Side-chain replacements in an antibody Fv directed at CutA

The target was CutA, a divalent-cation tolerance protein from Enterobacterales. The modelled site combined loops with neighbouring parts of helices and strands.

Target sequence: MSDRPVCDVVVILCTAPDESCAQRLAKLLLEMQLAACVTLLPGAQSLYYWEGRLEQQTEVQMLIKSDISHQQALLAHLKHHHPYETPELLVLPVVGGDSDYLTWLNASLR

Starting Fv: VH: QVQLVQSGAEVKKPGASVKVSCKAFGYTFTLRYIHWVRQAPGQGLEWVGWIDPNSGYTNYAQKFQGRVTMTRDTSISTAYMELSRLRSDDTAVYYCARAAGRRPGLGIWGQGTMVTVSS VL: DIQMTQSPSSVSASVGDRVTIACRASESIYNYLNWYQQRPGKAPQLLIYATDKLQSGVPSRFSGSGSGTDFTLTINSLQPEDFATYYCQQDYDGKLTFGGGTKLEIK

Computed backbone of the complex, before any changes:
């Protein structure tokens, strides 16, 4: 069996309460070179129970492209600059992709 | 019920340090930041900083950077704020506070701790 | 740091009056603006968060409006219990900044 994944890239899912917040967080991660690319998807509807109450919020879904070696610092900075004190922060492993894109992605992180 | 209970009043001399405690009840202590806000007599509210009780990470207002240290003890659900090199203009009521919900806004406040700095 | 300026510093009004308090940020904070009420000798209480959302238990006579840099708290039918100091506060940049406060005195 192959014991090595083809890439070390991750996508981090994070929701922001609005586009202004999402852009601020995205710029922070890019300037620190903790993310190579952040895609912002406005118009998300989030439904969840919070302290016993059903909440419904319009949010922006962030798709944050980074790698395993920067993941811990990325999550910490994102959490501590996020206006929510318990924000959505999920890590999805990337199982593969276009080699040119992945090379560019890794070169963009420091 | 969710509540924050602070330590009692303190009288200090200039140059000393003070450490105020804030004990949390009725919720999971590590899930919410503890903010510290002060108010000098007859004056407005001034944010000092916050601590994330889960990690111990802190964020201080620039005015207090270098003089304030915020810590916590998760085993007793207690946050601490220590202010050093006290001056007479540090005389104030010091509040701890927590966000009311997931959204911004401090809806849960401690009763306040009066710190008096006098020669 | 983002500076918050409130006006007026104090206002006198009668029961039943409509009162408006202004708050201005030194740069855009979008809708990241909260309002607090503080009665003498008491801790502050959150009235409004995210510019215009009433905190649970706050009477509907309180309302908030604005965006960007200019924000307003309105009390539509002033009651005796509304005698207090009111503070605006921003939380856009991960730091909190309060306005200087507005003392509401009832004639």
């Amino acid at each position: 069996m192959s014991d090595r994944p083809v890439c070390d890239v991750v996508v981090i899912l994070c929701t922001a309460p609005d586009e202004s917040c999402a852009q601020r967080l995205a710029k922070l991660l890019l300037e620190m070179q903790l993310a190579a690319c952040v895609t912002l998807l406005p118009g998300a509807q989030s439904l969840y129970y919070w302290e016993g109450r059903l909440e419904q919020q319009t949010e922006v879904q962030m798709l944050i492209k980074s790698d395993i070696s920067h993941q811990q610092a990325l999550l910490a900075h994102l959490k501590h600059h996020h206006p929510y004190e318990t924000p959505e922060l999920l890590v999805l492993p990337v199982v593969g992709g276009d080699s040119d894109y992945l090379t560019w992605l890794n070169a963009s992180l420091r | 019920q969710v509540q924050l209970v602070q330590s009692g009043a303190e009288v200090k001399k200039p140059g000393a340090s003070v450490k105020v405690s804030c004990k949390a009840f009725g919720y999971t202590f590590t899930l919410r930041y503890i903010h510290w806000v002060r108010q000098a007599p007859g004056q407005g509210l001034e944010w000092v900083g916050w601590i994330d009780p889960n990690s111990g990470y802190t964020n201080y207002a620039q005015k207090f950077q270098g003089r304030v240290t915020m810590t916590r003890d998760t085993s007793i659900s207690t946050a601490y704020m220590e202010l050093s090199r006290l001056r007479s203009d540090d005389t104030a009521v010091y509040y701890c506070a927590r966000a009311a919900g997931r959204r911004p806004g401090l809806g849960i406040w401690g009763q306040g701790t009066m710190v008096t700095v006098s020669s | 740091d983002i500076q918050m300026t409130q006006s007026p510093s104090s206002v006198s009004a009668s029961v039943g009056d409509r009162v408006t308090i202004a708050c201005r940020a030194s740069e855009s904070i979008y809708n990241y603006l909260n309002w607090y009420q503080q009665r003498p000798g008491k801790a502050p209480q959150l009235l409004i968060y995210a510019t215009d959302k009433l905190q649970s238990g706050v009477p509907s006579r309180f309302s908030g409006s604005g965006s960007g840099t200019d924000f307003t708290l309105t009390i539509n039918s002033l009651q005796p219990e509304d005698f207090a100091t009111y503070y605006c506060q921003q939380d856009y940049d991960g730091k909190l900044t309060f306005g200087g406060g507005t003392k509401l005195e009832i004639k």

All structures were computed, and each replacement's effect was inferred from the predicted interface, not measured. Numbering is sequential along each chain; antibody residues are marked VH or VL, and unmarked residues belong to CutA. The starting Fv served as the first lead.

1. Asparagine in place of VH Arg32, tryptophan in place of VH Tyr33, valine in place of VL Tyr32 and phenylalanine in place of VL Tyr92 were together predicted to weaken binding greatly. The original residues had reached across the site, to Trp50, Glu85, Asp18 and Ser20 among others. The variant could not be placed reliably, and no single replacement could be blamed.

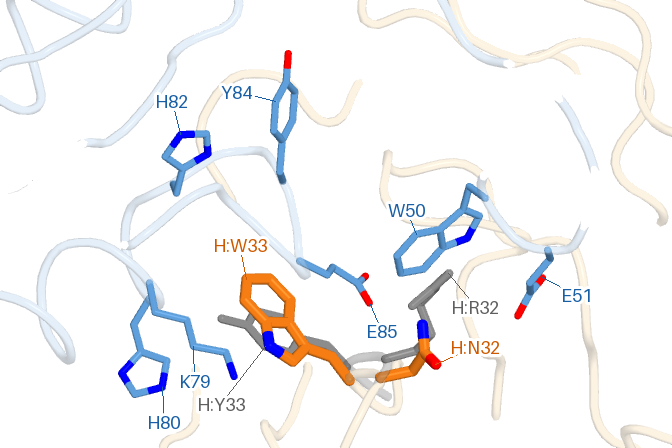
Tryptophan in place of VH Tyr33 and asparagine in place of VH Arg32 near Trp50 and Glu85, with old side chains gray, new ones orange and target residues blue. The close-ups each come from a single predicted structure, whose polar contacts are dashed; the text counts only contacts that most of the models share.

2. The model indicated that valine in place of VH Gly101 left the interface essentially intact. Either residue only grazed Trp50, so the added bulk apparently found little use. The replacement was not kept.

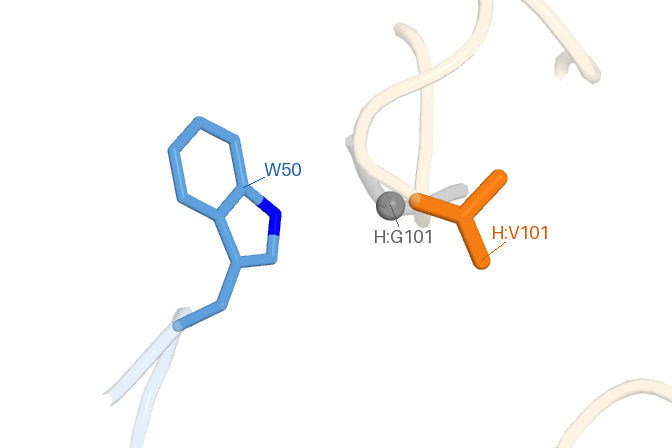
Valine in place of VH Gly101, near Trp50.

3. The binder received asparagine in place of each of VH Asp52, VH Ala99 and VL Asp91, and aspartate in place of VH Gly107. Its predicted grip was thereby greatly loosened. Only VH Asp52 had made a firm contact, a hydrogen bond to His80, but without a dependable model of the complex the cause remained unresolved.

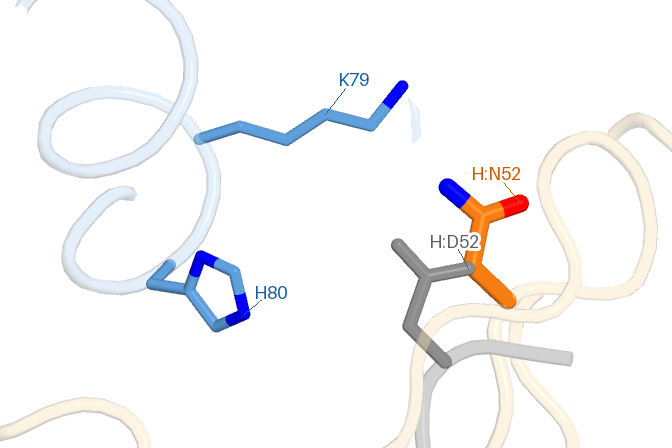
Asparagine in place of VH Asp52, near Lys79 and His80.

4. With phenylalanine in place of VH Arg32, the predicted interaction was undermined. This CDR-H1 arginine had rested against Trp50, and the variant had no well-defined binding orientation. A rigid ring apparently could not substitute for the flexible, charged side chain.

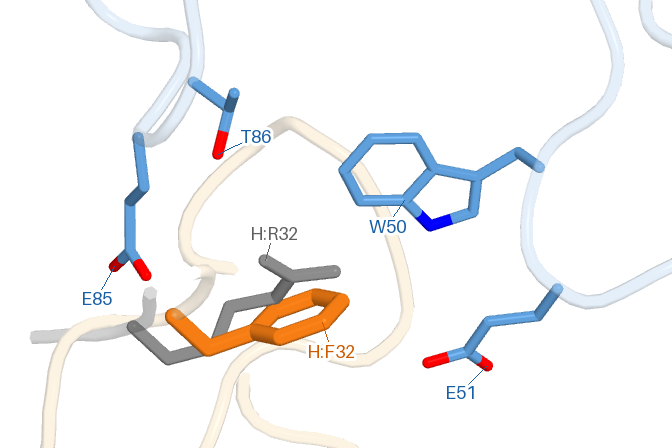
Phenylalanine in place of VH Arg32, near Trp50 and Glu51.

5. In our computational screen, tyrosine, leucine and asparagine in place of VH Arg98, VH Gly101 and VH Arg102, with phenylalanine in place of VL Tyr30, were predicted to weaken binding sharply. VH Arg102 had lain against Tyr48, Trp50 and Tyr84, a cluster that asparagine is probably too short to span. The variant's placement was uncertain, however, and that replacement was not isolated.

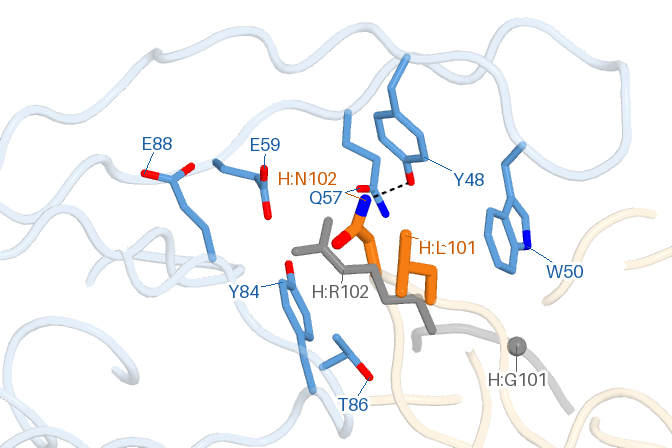
Asparagine in place of VH Arg102 and leucine in place of VH Gly101, near Tyr48, Trp50 and Tyr84.

6. According to the model, serine in place of VH Tyr57 left the interface about as strong. Ring packing on His80 disappeared, and the hydrogen bond to that histidine passed from VH Asp52 to the VH Thr58 backbone. New contacts with Lys79 may have compensated. The current lead was retained.

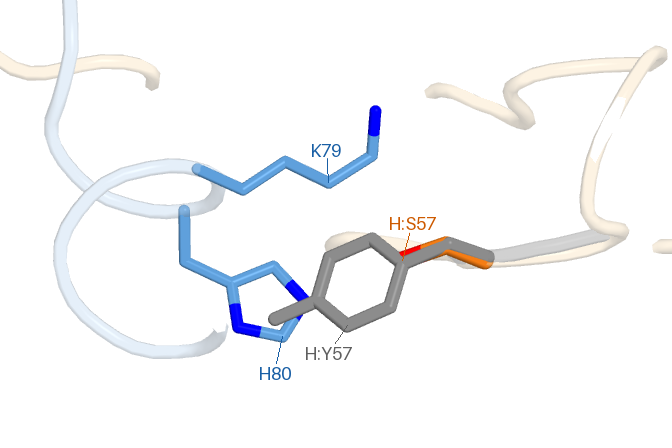
Serine in place of VH Tyr57 near Lys79 and His80, with the old binder overlaid on the new pose.

7. The binder was altered by phenylalanine in place of VL Tyr32, and its predicted grip was tightened. Without its hydroxyl, this CDR-L1 ring gave up contact with Asp18, including a hydrogen bond, but kept Pro17 and Pro83 and reached Tyr84. That largely nonpolar patch plausibly suited an unsubstituted ring. The variant became the current lead.

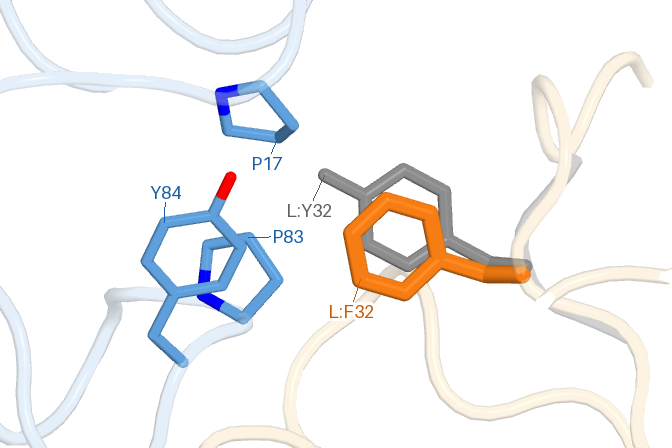
Phenylalanine in place of VL Tyr32 near Pro17, Pro83 and Tyr84, with the old binder overlaid on the new pose.

8. With histidine in place of both VH Tyr33 and VL Phe32, tryptophan in place of VH Arg103 and tyrosine in place of VL Asp91, the modelled interaction was undermined. VL His32 left the proline patch for Cys21, and VH Arg102 lost hydrogen bonds to the backbone of Glu85 and Thr86. These losses may have outweighed the packing gained by the new rings.

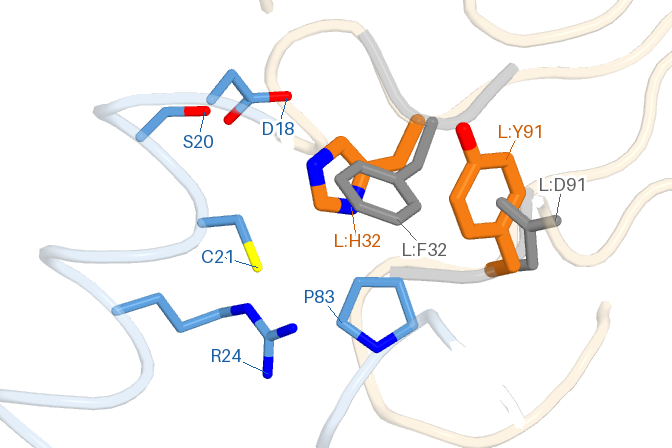
Histidine in place of VL Phe32 and tyrosine in place of VL Asp91 near Cys21 and Pro83, with the old binder overlaid on the new pose.

9. Tryptophan in place of VL Tyr92 was predicted to weaken binding. The CDR-L3 tyrosine had hydrogen-bonded to Asp18 and the Cys21 backbone, whereas tryptophan merely leaned on Cys21. A larger ring seemingly could not make up for those polar contacts.

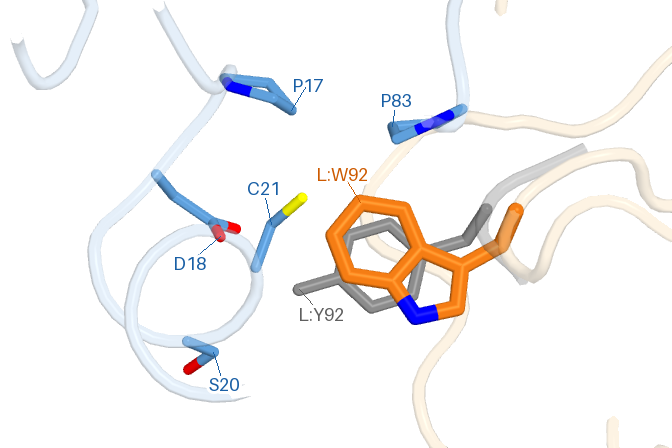
Tryptophan in place of VL Tyr92, near Asp18 and Cys21.

10. The model indicated that lysine in place of VH Pro104 strengthened the interface. Lysine preserved the packing of this CDR-H3 position against Glu85 and added hydrogen bonds to the backbone of His82 and Pro83. Proline cannot donate such bonds, which probably explained the gain. VH Tyr33 also recovered a backbone hydrogen bond to Glu85, and the variant became the current lead.

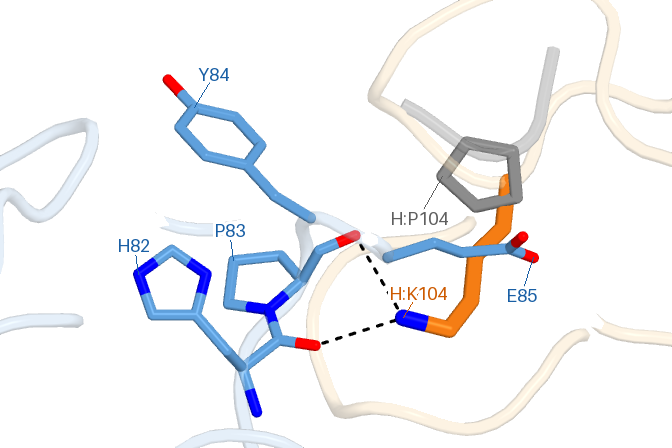
Lysine in place of VH Pro104, near His82, Pro83 and Glu85.

11. The binder was given lysine in place of VL Tyr92, which loosened its predicted grip. Hydrogen bonds to Asp18, Cys21 and Arg24 gave way to glancing contacts. A new salt bridge between VL Asp93 and Arg24 was apparently insufficient compensation.

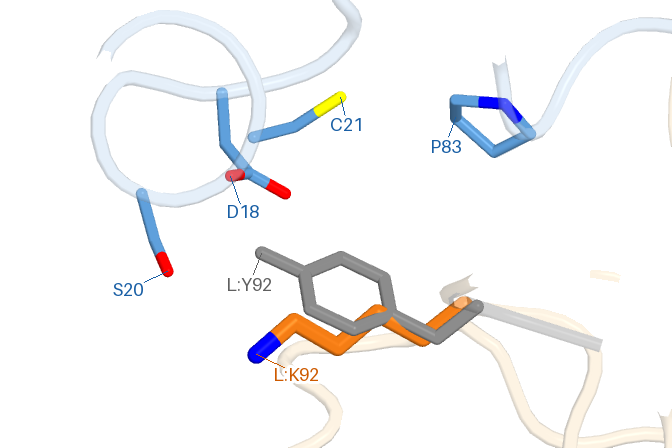
Lysine in place of VL Tyr92, near Asp18, Ser20 and Cys21.

12. With tyrosine in place of both VH Ser55 and VH Arg102, alanine in place of VH Gly101 and leucine in place of VL Phe32, the computed interaction was severely undermined. VH Tyr102 lacked arginine's contacts with Tyr48 and Tyr84, VL Leu32 also lost Tyr84, and contacts around His80 were rearranged. Poorer coverage of the target's aromatic residues may have contributed.

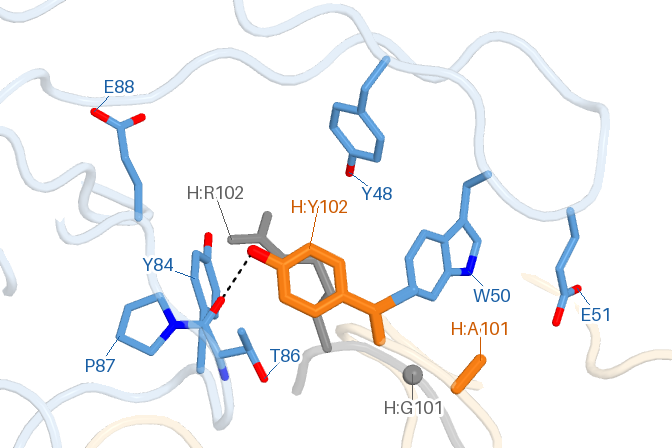
Tyrosine in place of VH Arg102 and alanine in place of VH Gly101, near Tyr48, Trp50 and Tyr84.

13. In our screen, glutamine in place of VH Trp50 was predicted to weaken binding. The indole had lain against His80, while glutamine made no lasting contact. VH Asp52 and VH Lys104 also lost hydrogen bonds, suggesting that the large ring supported the surrounding interface.

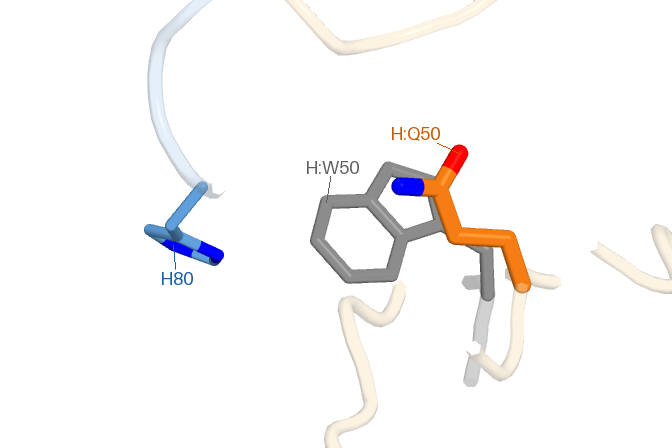
Glutamine in place of VH Trp50, near His80.

14. According to the model, tryptophan, isoleucine, lysine and alanine in place of VL Tyr30, VL Phe32, VL Tyr92 and VL Gly94, respectively, greatly weakened the interface. VL Ile32 retained only Pro83, and VL Lys92 lacked the bonds to Asp18 and Cys21. That lysine had been unfavourable alone, and the other replacements probably deepened the loss.

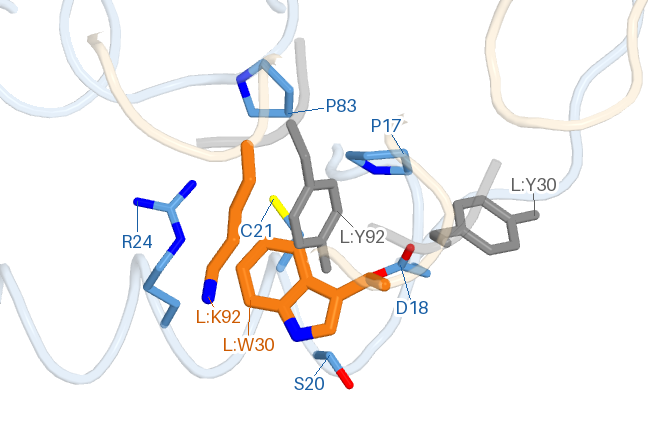
Tryptophan in place of VL Tyr30 and lysine in place of VL Tyr92, near Asp18, Cys21 and Arg24.

15. The binder was altered by methionine in place of VH Arg102. Its predicted grip was thereby loosened. Methionine still covered Tyr48, Trp50 and Tyr84 but lost the hydrogen bonds to Tyr48 and the Thr86 backbone. Arginine's charged tip, which can donate hydrogen bonds and attract aromatic faces, therefore seemed to matter beyond packing alone.

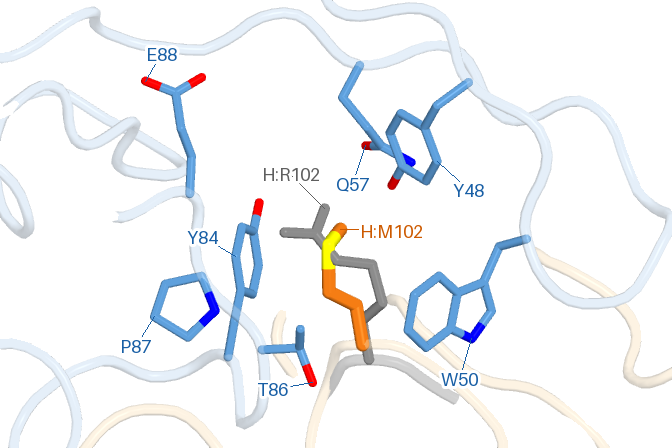
Methionine in place of VH Arg102, near Tyr48, Trp50 and Thr86.

16. With phenylalanine in place of VH Tyr33, the predicted interaction was largely undisturbed. Packing against Lys79 and Glu85 and the backbone hydrogen bond to Glu85 persisted, while hydrogen bonds elsewhere were both gained and lost. The hydroxyl appeared dispensable, but the current lead kept its tyrosine.

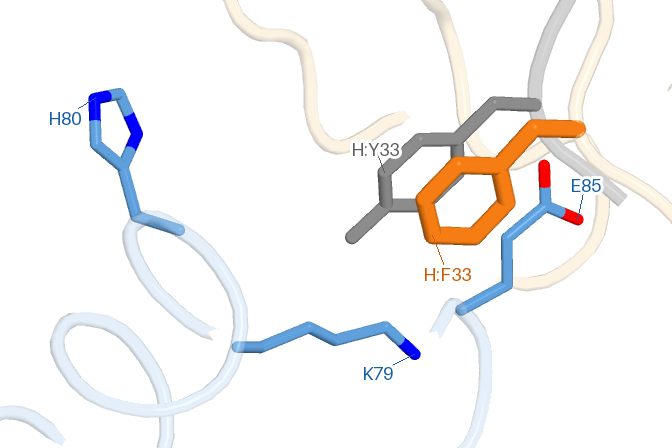
Phenylalanine in place of VH Tyr33, near Lys79 and Glu85.

17. Aspartate in place of VH Tyr57, threonine in place of VH Ala100, valine in place of VL Ile29 and serine in place of VL Tyr30 were predicted to strengthen binding. In CDR-H2, VH Asp57 formed a salt bridge with Lys79 and a hydrogen bond to His80, while VL Ser30 traded ring packing for a hydrogen bond to Asp18. The other two positions made little or no contact. Better polar pairing was a plausible cause, although no replacement was tested alone. All four were carried forward.

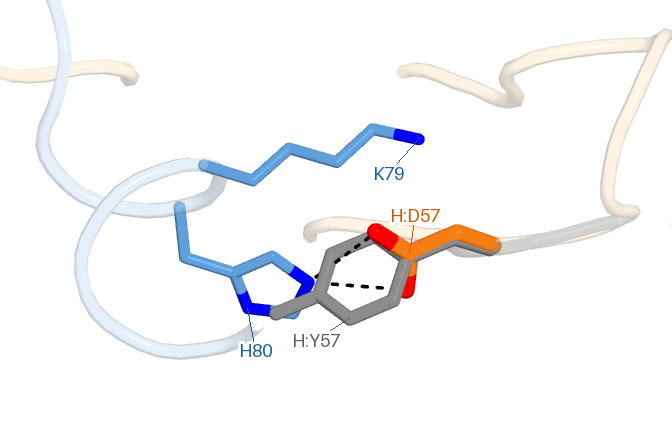
Aspartate in place of VH Tyr57 near Lys79 and His80, with the old binder overlaid on the new pose.

18. The model indicated that threonine in place of VL Asp91 left the interface about as strong. Both residues only brushed Pro83. Some CDR-H3 contacts were lost and VL Tyr92 regained packing against Asp18, shifts that did not clearly explain the neutral result. The replacement was not kept.

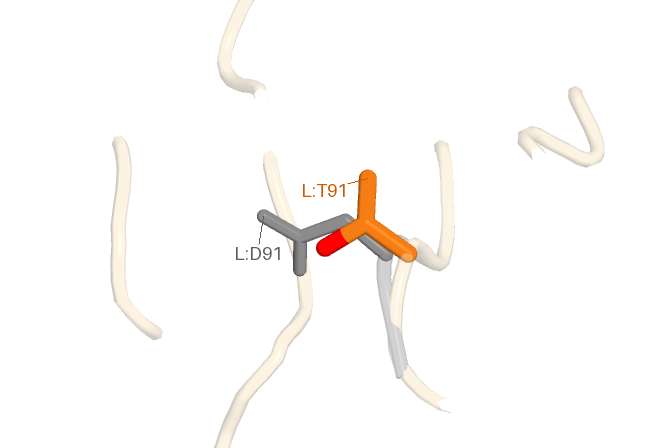
Threonine in place of VL Asp91, with no target residue close enough to draw.

Variant 17 was the best overall, with a confidently modelled interface and far better predicted binding than the starting Fv. It carried VH Asp57, VH Thr100, VH Lys104, VL Val29, VL Ser30 and VL Phe32.

Final Fv: VH: QVQLVQSGAEVKKPGASVKVSCKAFGYTFTLRYIHWVRQAPGQGLEWVGWIDPNSGDTNYAQKFQGRVTMTRDTSISTAYMELSRLRSDDTAVYYCARATGRRKGLGIWGQGTMVTVSS VL: DIQMTQSPSSVSASVGDRVTIACRASESVSNFLNWYQQRPGKAPQLLIYATDKLQSGVPSRFSGSGSGTDFTLTINSLQPEDFATYYCQQDYDGKLTFGGGTKLEIK

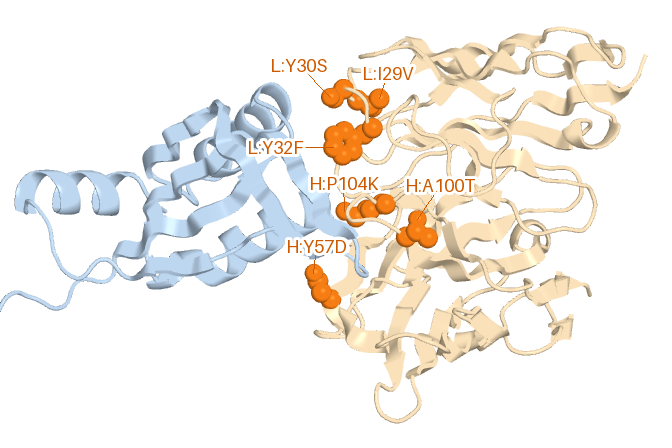
The final complex, with CutA pale blue, the Fv pale orange and side chains that differ from the start as orange spheres.

Overall, the predictions favoured long, cationic hydrogen-bond donors in CDR-H3: VH Arg102 against Tyr48, Trp50 and Tyr84, and VH Lys104 along the backbone from His82 to Tyr84. They also favoured VH Arg32 beside the target's Trp50 and Glu51, an aromatic ring at VH position 33 against Glu85, and VH Trp50 against His80. In VL, they preferred phenylalanine at position 32, on Pro17 and Pro83, and a hydrogen-bonding tyrosine at position 92, near Cys21. An acid at VH position 57 facing Lys79 and a small polar residue at VL position 30 facing Asp18 were supported only in combination. The predictions argued against making VH Arg32 or VH Arg102 nonpolar, exchanging VH Trp50 for a smaller polar residue, or trading the hydrogen bonds of VL Tyr92 for bulk or charge.